Biochemist: The target is a bacterial Lin0512 family protein: MLKRYVIELGTGIDQHGQDPTAAAQRAVKDAISRSYLTGMKEILGLKDFNQMVVKVKVAVPYPDKVKTDEVLAPIPFGNKSLEVVEGGLVAEGMTMPELGDAGPEIIMANAAVTVWVEV

The starting antibody Fv, with heavy (HC) and light (LC) chains each numbered sequentially, is: VH: QVHLVQSGAEVKEPGSSVTVSCKASGGIFSKFVISWVRQAPGQGLEWMGGIMVGLGYPTSAQRFQGRVTFTADESTTTVYMDLSSLRSDDTAVYYCARRNFGGGGGGGYDDDDDSDSWGQGTLVTVSS VL: EIVMTQSPATLSLSSGERATLSCRASRSILYDLAWYQQKPGQAPRLLIYDASYRATGFSARFAGSGSGTEFTLTISSLQSEDSAIYYCQQDRNLVVYTFGQGTKVEIK

This is the structural model for those sequences.
Amino acid sequence: MLKRYVIELGTGIDQHGQDPTAAAQRAVKDAISRSYLTGMKEILGLKDFNQMVVKVKVAVPYPDKVKTDEVLAPIPFGNKSLEVVEGGLVAEGMTMPELGDAGPEIIMANAAVTVWVEV
Amino acid sequence: QVHLVQSGAEVKEPGSSVTVSCKASGGIFSKFVISWVRQAPGQGLEWMGGIMVGLGYPTSAQRFQGRVTFTADESTTTVYMDLSSLRSDDTAVYYCARRNFGGGGGGGYDDDDDSDSWGQGTLVTVSS
Amino acid sequence: EIVMTQSPATLSLSSGERATLSCRASRSILYDLAWYQQKPGQAPRLLIYDASYRATGFSARFAGSGSGTEFTLTISSLQSEDSAIYYCQQDRNLVVYTFGQGTKVEIK
Repeated sequence: MLKRYVIELGTGIDQHGQDPTAAAQRAVKDAISRSYLTGMKEILGLKDFNQMVVKVKVAVPYPDKVKTDEVLAPIPFGNKSLEVVEGGLVAEGMTMPELGDAGPEIIMANAAVTVWVEV
Repeated sequence: QVHLVQSGAEVKEPGSSVTVSCKASGGIFSKFVISWVRQAPGQGLEWMGGIMVGLGYPTSAQRFQGRVTFTADESTTTVYMDLSSLRSDDTAVYYCARRNFGGGGGGGYDDDDDSDSWGQGTLVTVSS
Repeated sequence: EIVMTQSPATLSLSSGERATLSCRASRSILYDLAWYQQKPGQAPRLLIYDASYRATGFSARFAGSGSGTEFTLTISSLQSEDSAIYYCQQDRNLVVYTFGQGTKVEIK
């Protein structure tokens, strides 16, 4: 039986290419880097971290444009799955061509990374 | 500000083992991902592996599997690299580095979150 | 495993010229590309992250671009302090990353 062990939450942006895949992937990176599953190492005691089930949910503008295979790449272990929904935020910024900006929009995504274990 | 201080230079015989320590200060140690990178004289950078400290999750480059071990001691905020069965071509400077993944979400307003931290390097010489 | 290939091996230019350094990944890495500057006797120093974001402490003369498999570092007006070896590095996941072989930039 799978029981939820931990949730990690993250936010990601893309301001240069207005790319929802980039924003989503960065949100996942933020989620897993912000709170590195603190307290799991002694409890899990696992020899094979791929026994964990990792469920990822991302809310992002333009969800139909997300390349789903790219979003999970930051996670190095576990049986991973992804759900992409409409959400996040589109905000207006400045276009700064010297920083590589393609336009003024900033795309913001939110991620929830939930780790489940068999009990 | 995260600072990494490594143990001192070592001279080793072929076939022996070496342990390089990397003491961290600043930040929250259990959140660190520490990578180990070496550089032989006149050569480029070679990633050896690393550890997600909080999980105790180590990964090593395939060429070092069976010879390298990464561990962390949270009480001393120190990460260790143990390399065994040393050969003369293991002579290099060994660096620890902390990965900063403060991606676009929150990191844009805190410049310290957008930088790496590198140790000073540890020269390991394997005599022939 | 992802192989990073840099070109040219050495770039020798006059002060004030534009330097262009190339990095190719053996498979798509999206934007998971960093550039490092290393001067003799020093640890590498992060220059560019996420393909195009400049790290604190580097001049706007440095610009990164690209995605997928092809990436470029440009130095718009080469200065004497820019003489160094530049490495690209993929950071596709949290733990594994690999470096290109480096491009040495020299001032004539």

Structural biologist: All structures and binding changes here are computed, not measured.

Biochemist: The first candidate combines HC L55I, HC G105Y and LC R92F. L55 contacts target L37, M40, F49 and F77, G105 hydrogen-bonds to target T11, and R92 pairs with target E70. Would you estimate better, worse or unchanged binding?

Structural biologist: Likely unchanged. The pose shifts and Y105 nestles against target I32 and F77, perhaps offsetting the lost salt bridge.

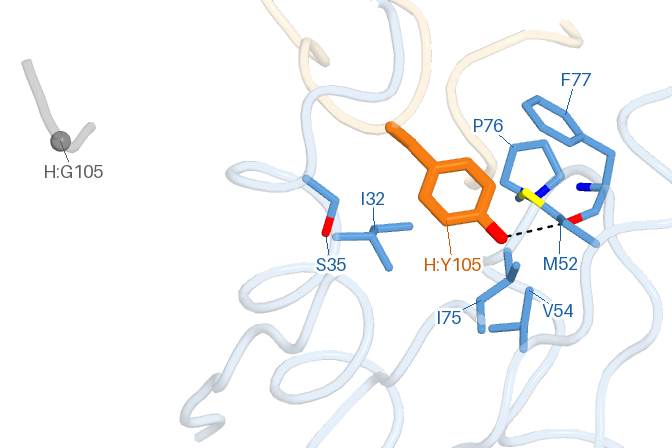
HC G105Y (old gray, new orange) near target I32 and F77 (blue), with the old binder overlaid on the new pose. Here and below, any dashes link polar atoms that lie close in one sampled model; the description keeps to bonds found in a majority of the models.

Biochemist: How would you categorise HC G104S with LC S52N? G104 grazes target T11 to I13, and S52 grazes target H16.

Structural biologist: Affinity-neutral, as predicted. N52 rests against H16, but S104 remains peripheral.

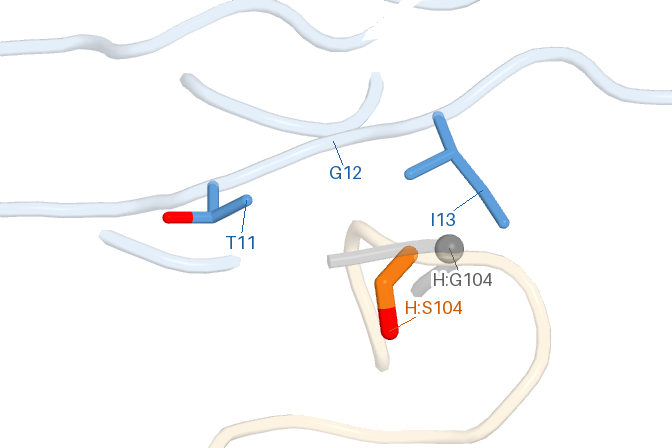
HC G104S beside target T11, G12 and I13.

Biochemist: Do HC G104F and LC N93K improve binding? N93 touches target P74.

Structural biologist: No, the prediction is roughly neutral. F104 finds no partner. K93 hydrogen-bonds to target A73's backbone, but repulsion from target K80 may cancel that.

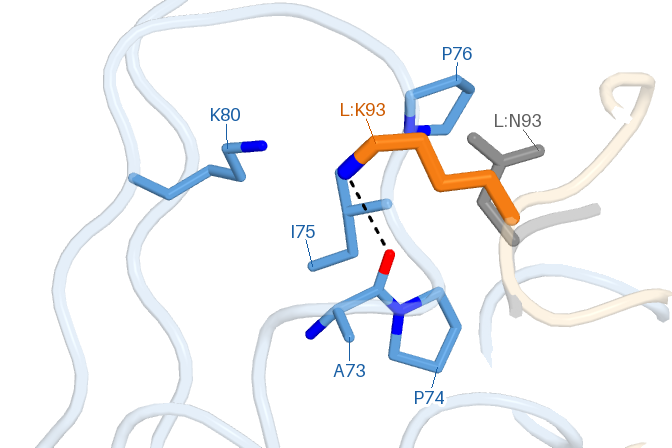
LC N93K near target A73, P74 and K80.

Biochemist: What's the verdict on HC F32I, LC Y53H and LC R54H? F32 brushes target Y36, Y53 contacts target Q15 and H16, and R54 has no steady partner.

Structural biologist: No real predicted change. None of the new residues engages, so Y53's contacts seem dispensable.

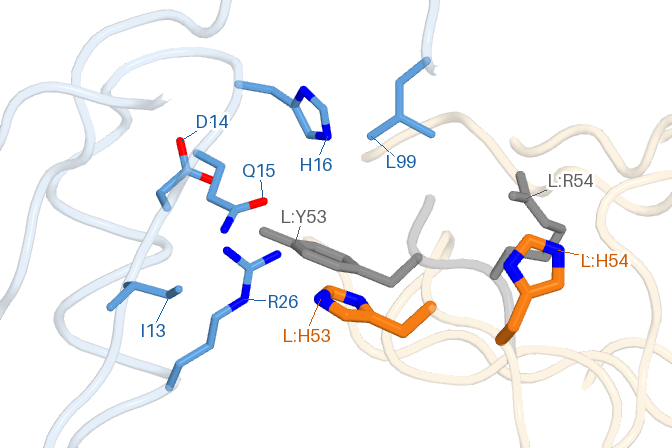
LC Y53H and R54H near target Q15 and H16.

Biochemist: Your estimate for HC F32Y with HC V33I? V33, in CDR-H1, leans on target Y36.

Structural biologist: It likely maintains binding. Neither replacement holds Y36, suggesting that contact contributes little.

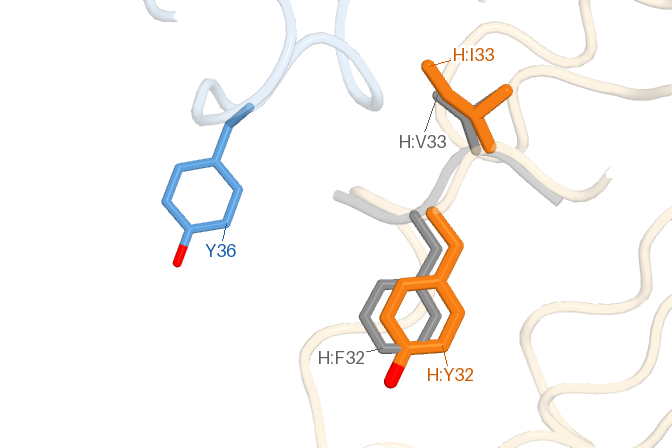
HC F32Y and V33I beside target Y36.

Biochemist: How do HC L55E, HC Y57W and LC V95W classify? L55 and Y57 cover the target's F49/F77 patch, and V95 grazes target P76.

Structural biologist: Predicted affinity-reducing, with no reliable pose. Burying a charge in that hydrophobic patch could be costly, as could the bulky tryptophans.

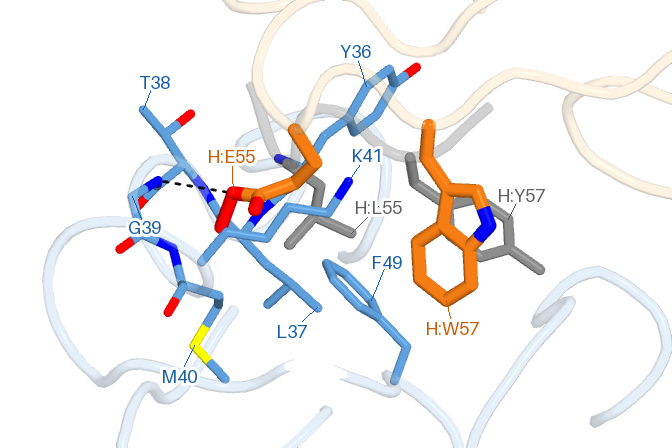
HC L55E and Y57W near target L37, M40 and F49.

Biochemist: Do HC M52Q and LC L30Q help? M52 touches target F77, and L30 lies against target Q25 and E70.

Structural biologist: No, predicted binding is far worse. The pose is uncertain, so I can only infer that polar amides substitute poorly for these greasy side chains.

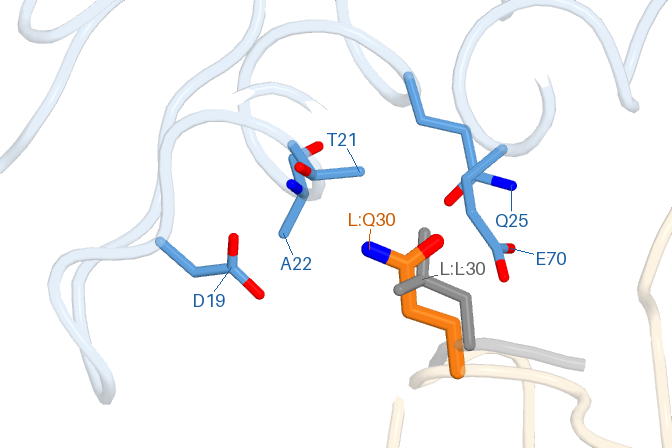
LC L30Q near target A22, Q25 and E70.

Biochemist: And the verdict on HC G104V with HC G105L, the CDR-H3 glycines beside target T11?

Structural biologist: Indifferent, by prediction. L105 meets target I13, but the backbone bond to T11 goes, possibly an even trade.

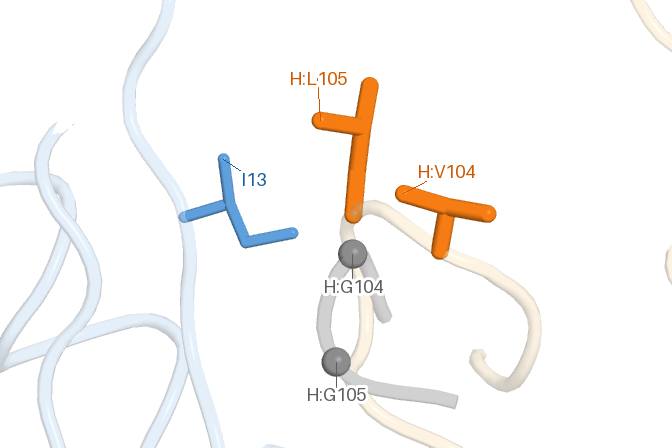
HC G104V and G105L near target I13, with the old binder overlaid on the new pose.

Biochemist: Estimate HC L55I, LC D32N and LC R92F together. L55 occupies the hydrophobic patch, D32 bonds to target Q25 and K29, and R92 pairs with target E70.

Structural biologist: It likely improves binding and becomes the best design so far. I55 keeps the patch, N32 hydrogen-bonds to K29, and F92 touches target A73. Neutral residues may cost less to bury than charged ones. The first candidate shares L55I and R92F, hinting at D32N, but its G105Y clouds the comparison.

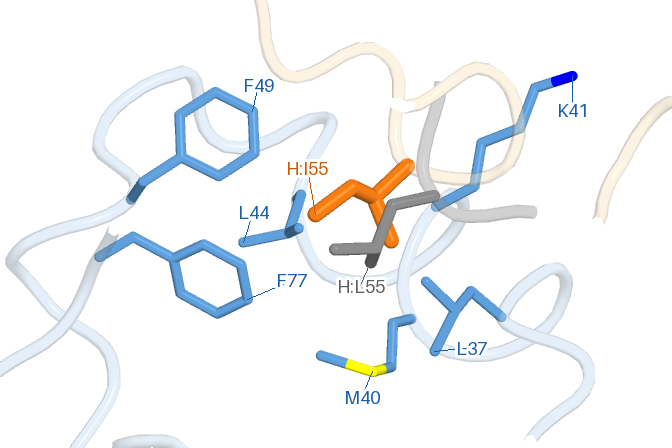
HC L55I among target L37, M40, F49 and F77.

Biochemist: On that background, categorise HC F101L with HC S115L. In CDR-H3, F101 touches target K29, while S115 makes no lasting contact.

Structural biologist: Predicted affinity-enhancing, so both carry forward. L101 settles against target S33 and Y36, with a backbone hydrogen bond to Y36, and LC R27 gains target E70. Leucine may fit better, though an indirect effect of L115, still without contact, remains possible.

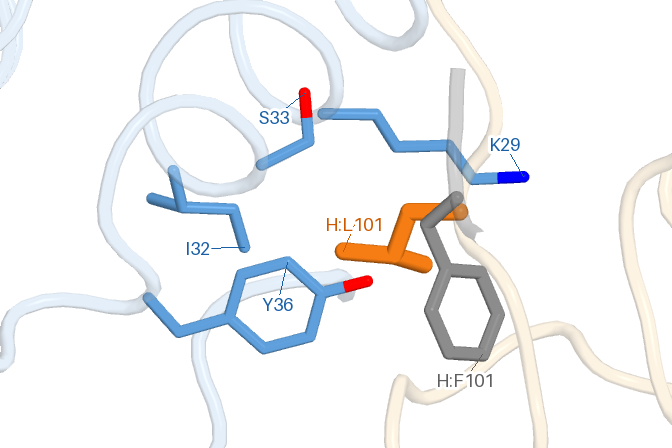
HC F101L near target K29, S33 and Y36.

Biochemist: Do HC G105Y, LC N32D and LC F92Y improve on that? G105 now bonds to target I13's backbone, N32 to target Q25 and K29, and F92 touches target E70 and A73.

Structural biologist: No, binding is predicted to be far worse. D32 regains the K29 salt bridge, but LC R27 and D50 lose theirs, while Y105 contacts I13 and Y92 keeps only A73. The restored pairing apparently cannot cover the losses.

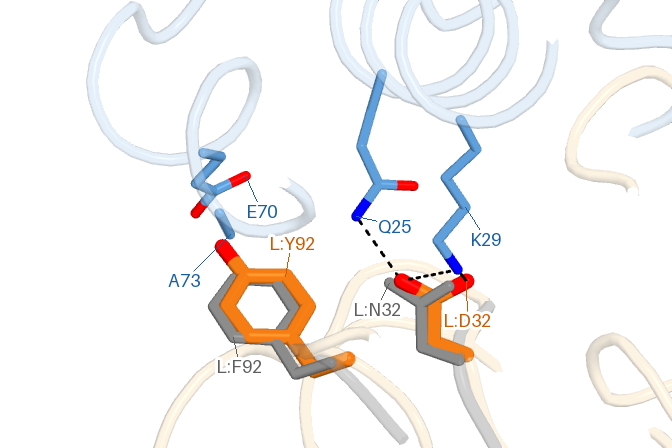
LC N32D and F92Y near target Q25, K29, E70 and A73.

Biochemist: What's the verdict on HC G106A with LC D50W? G106 skims target I13 and R26, and D50 forms a salt bridge with R26.

Structural biologist: Unfavorable: weaker predicted binding. W50 lies against R26 but cannot balance its charge, and alanine may restrict CDR-H3, which loses its hold on target Y36.

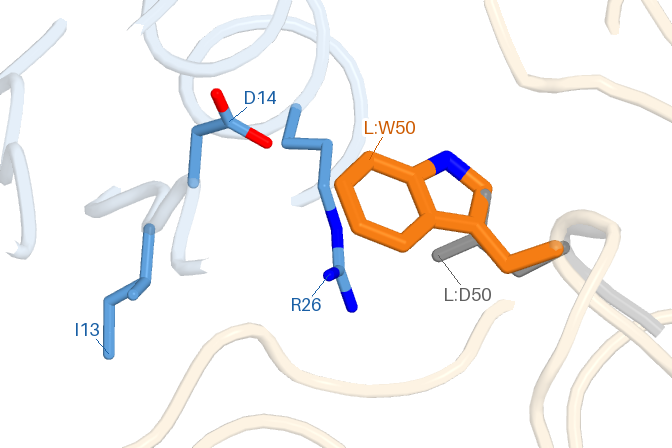
LC D50W near target I13, D14 and R26.

Biochemist: Your estimate for LC Y31E with LC S52T? Y31 rests on target A22 and R26, and S52 brushes target H16.

Structural biologist: It likely impairs binding greatly. E31 pairs with R26, but the pose shifts and T52 has no steady contact. A salt bridge may be poor compensation for the ring's packing.

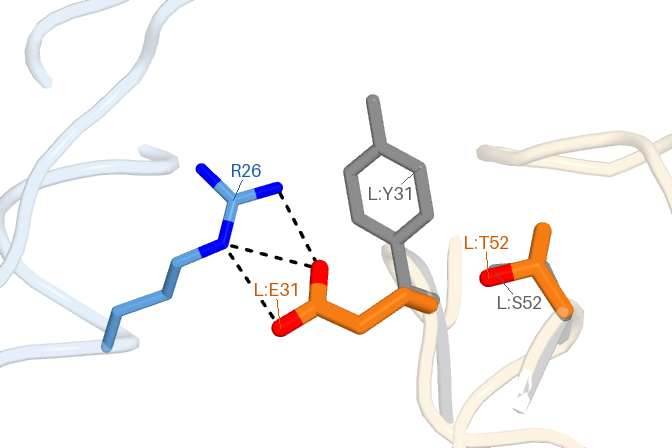
LC Y31E beside target R26, with the old binder overlaid on the new pose.

Biochemist: Categorise HC G54P with LC S52T. G54, in CDR-H2, skims target T38 and K41, and S52 again lies by target H16.

Structural biologist: Affinity-reducing in the model. P54 reaches target Y36, while LC S28 takes over target E70 from R27. These contacts don't explain the drop; proline might strain the loop, but S52T could contribute.

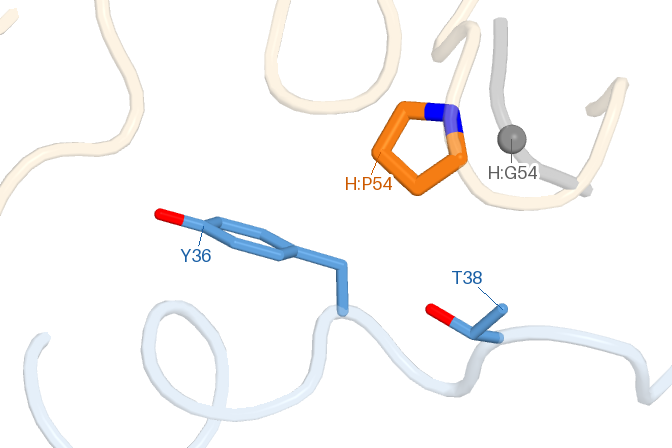
HC G54P near target Y36 and T38.

Biochemist: Do LC L30Y, Y31D and D91S improve binding? L30 touches target T21, Q25 and E70, Y31 covers target A22 and R26, and D91 grazes target K29.

Structural biologist: No, predicted binding worsens. Y30 hydrogen-bonds to E70, and S91 stays marginal. D31 pairs with R26, but LC D50 loses that pairing, so the new acid may merely compete while sacrificing the ring.

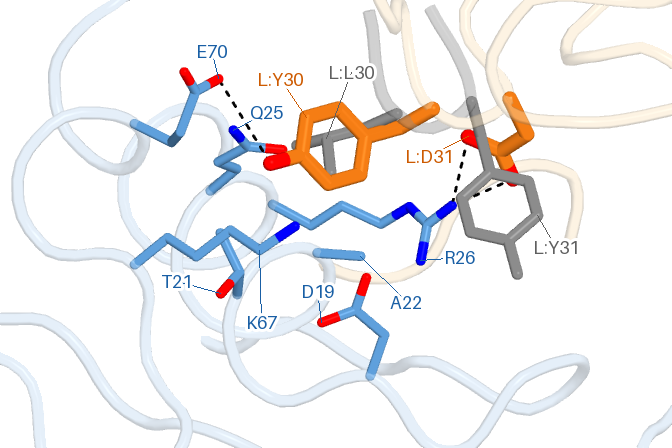
LC L30Y and Y31D near target A22, Q25, R26 and E70.

Biochemist: What's the verdict on HC P58A with HC G105D? P58 has no steady target contact, and G105 bonds to target I13's backbone.

Structural biologist: Favorable: stronger predicted binding, and both are kept. A58 makes no contact, D105 only grazes target T11 and D30, and LC S28 gains a hydrogen bond to target E70. The contacts offer no clear explanation.

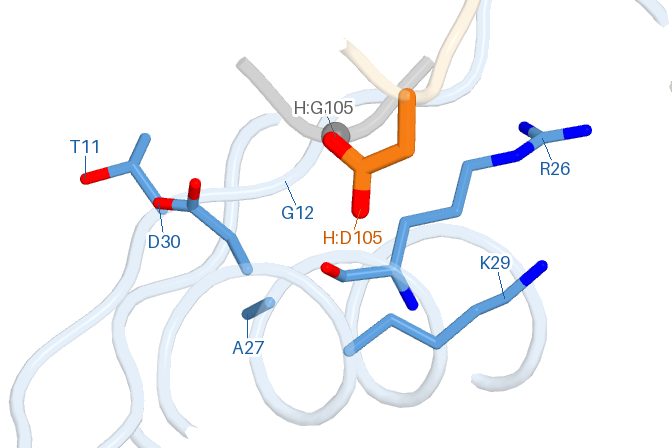
HC G105D near target T11, R26, K29 and D30.

Biochemist: Which design is best overall?

Structural biologist: That one, carrying HC L55I, P58A, F101L, G105D and S115L with LC D32N and R92F. It is predicted to bind far better than the start, with moderate confidence in the interface.

Its sequence is: VH: QVHLVQSGAEVKEPGSSVTVSCKASGGIFSKFVISWVRQAPGQGLEWMGGIMVGIGYATSAQRFQGRVTFTADESTTTVYMDLSSLRSDDTAVYYCARRNLGGGDGGGYDDDDDLDSWGQGTLVTVSS VL: EIVMTQSPATLSLSSGERATLSCRASRSILYNLAWYQQKPGQAPRLLIYDASYRATGFSARFAGSGSGTEFTLTISSLQSEDSAIYYCQQDFNLVVYTFGQGTKVEIK

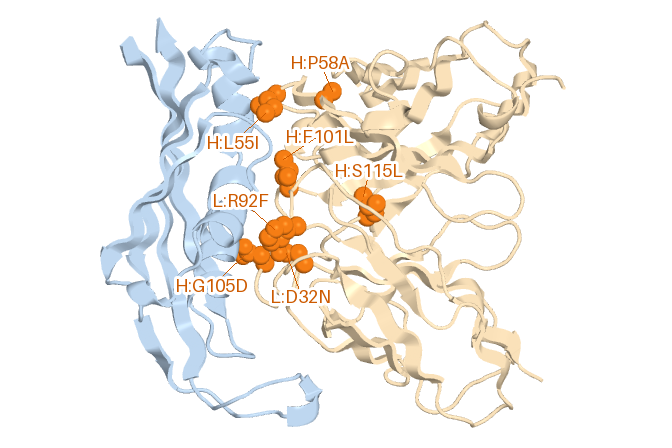
The final complex, with the target pale blue, the binder pale orange and changed side chains as orange spheres.

Biochemist: What does this target want from a binder?

Structural biologist: The predictions favor hydrophobic cover for target L37, F49, P76 and F77, supplied by HC I55 and Y57, with HC L101 against target S33. On the LC, they favor L30 and aromatic Y31 along the target helix around A22, F92 against target A73, and L94 by target I32 and P74. Polar partners matter too: neutral LC N32 for target Q25 and K29, and acidic LC D50 for target R26.

They disfavor candidates with acids at HC 55 or LC 31, glutamines at HC 52 and LC 30, or tryptophan at LC 50, and added bulk at HC 104 brings no evident gain. Because every candidate combines replacements, these individual preferences remain inferences.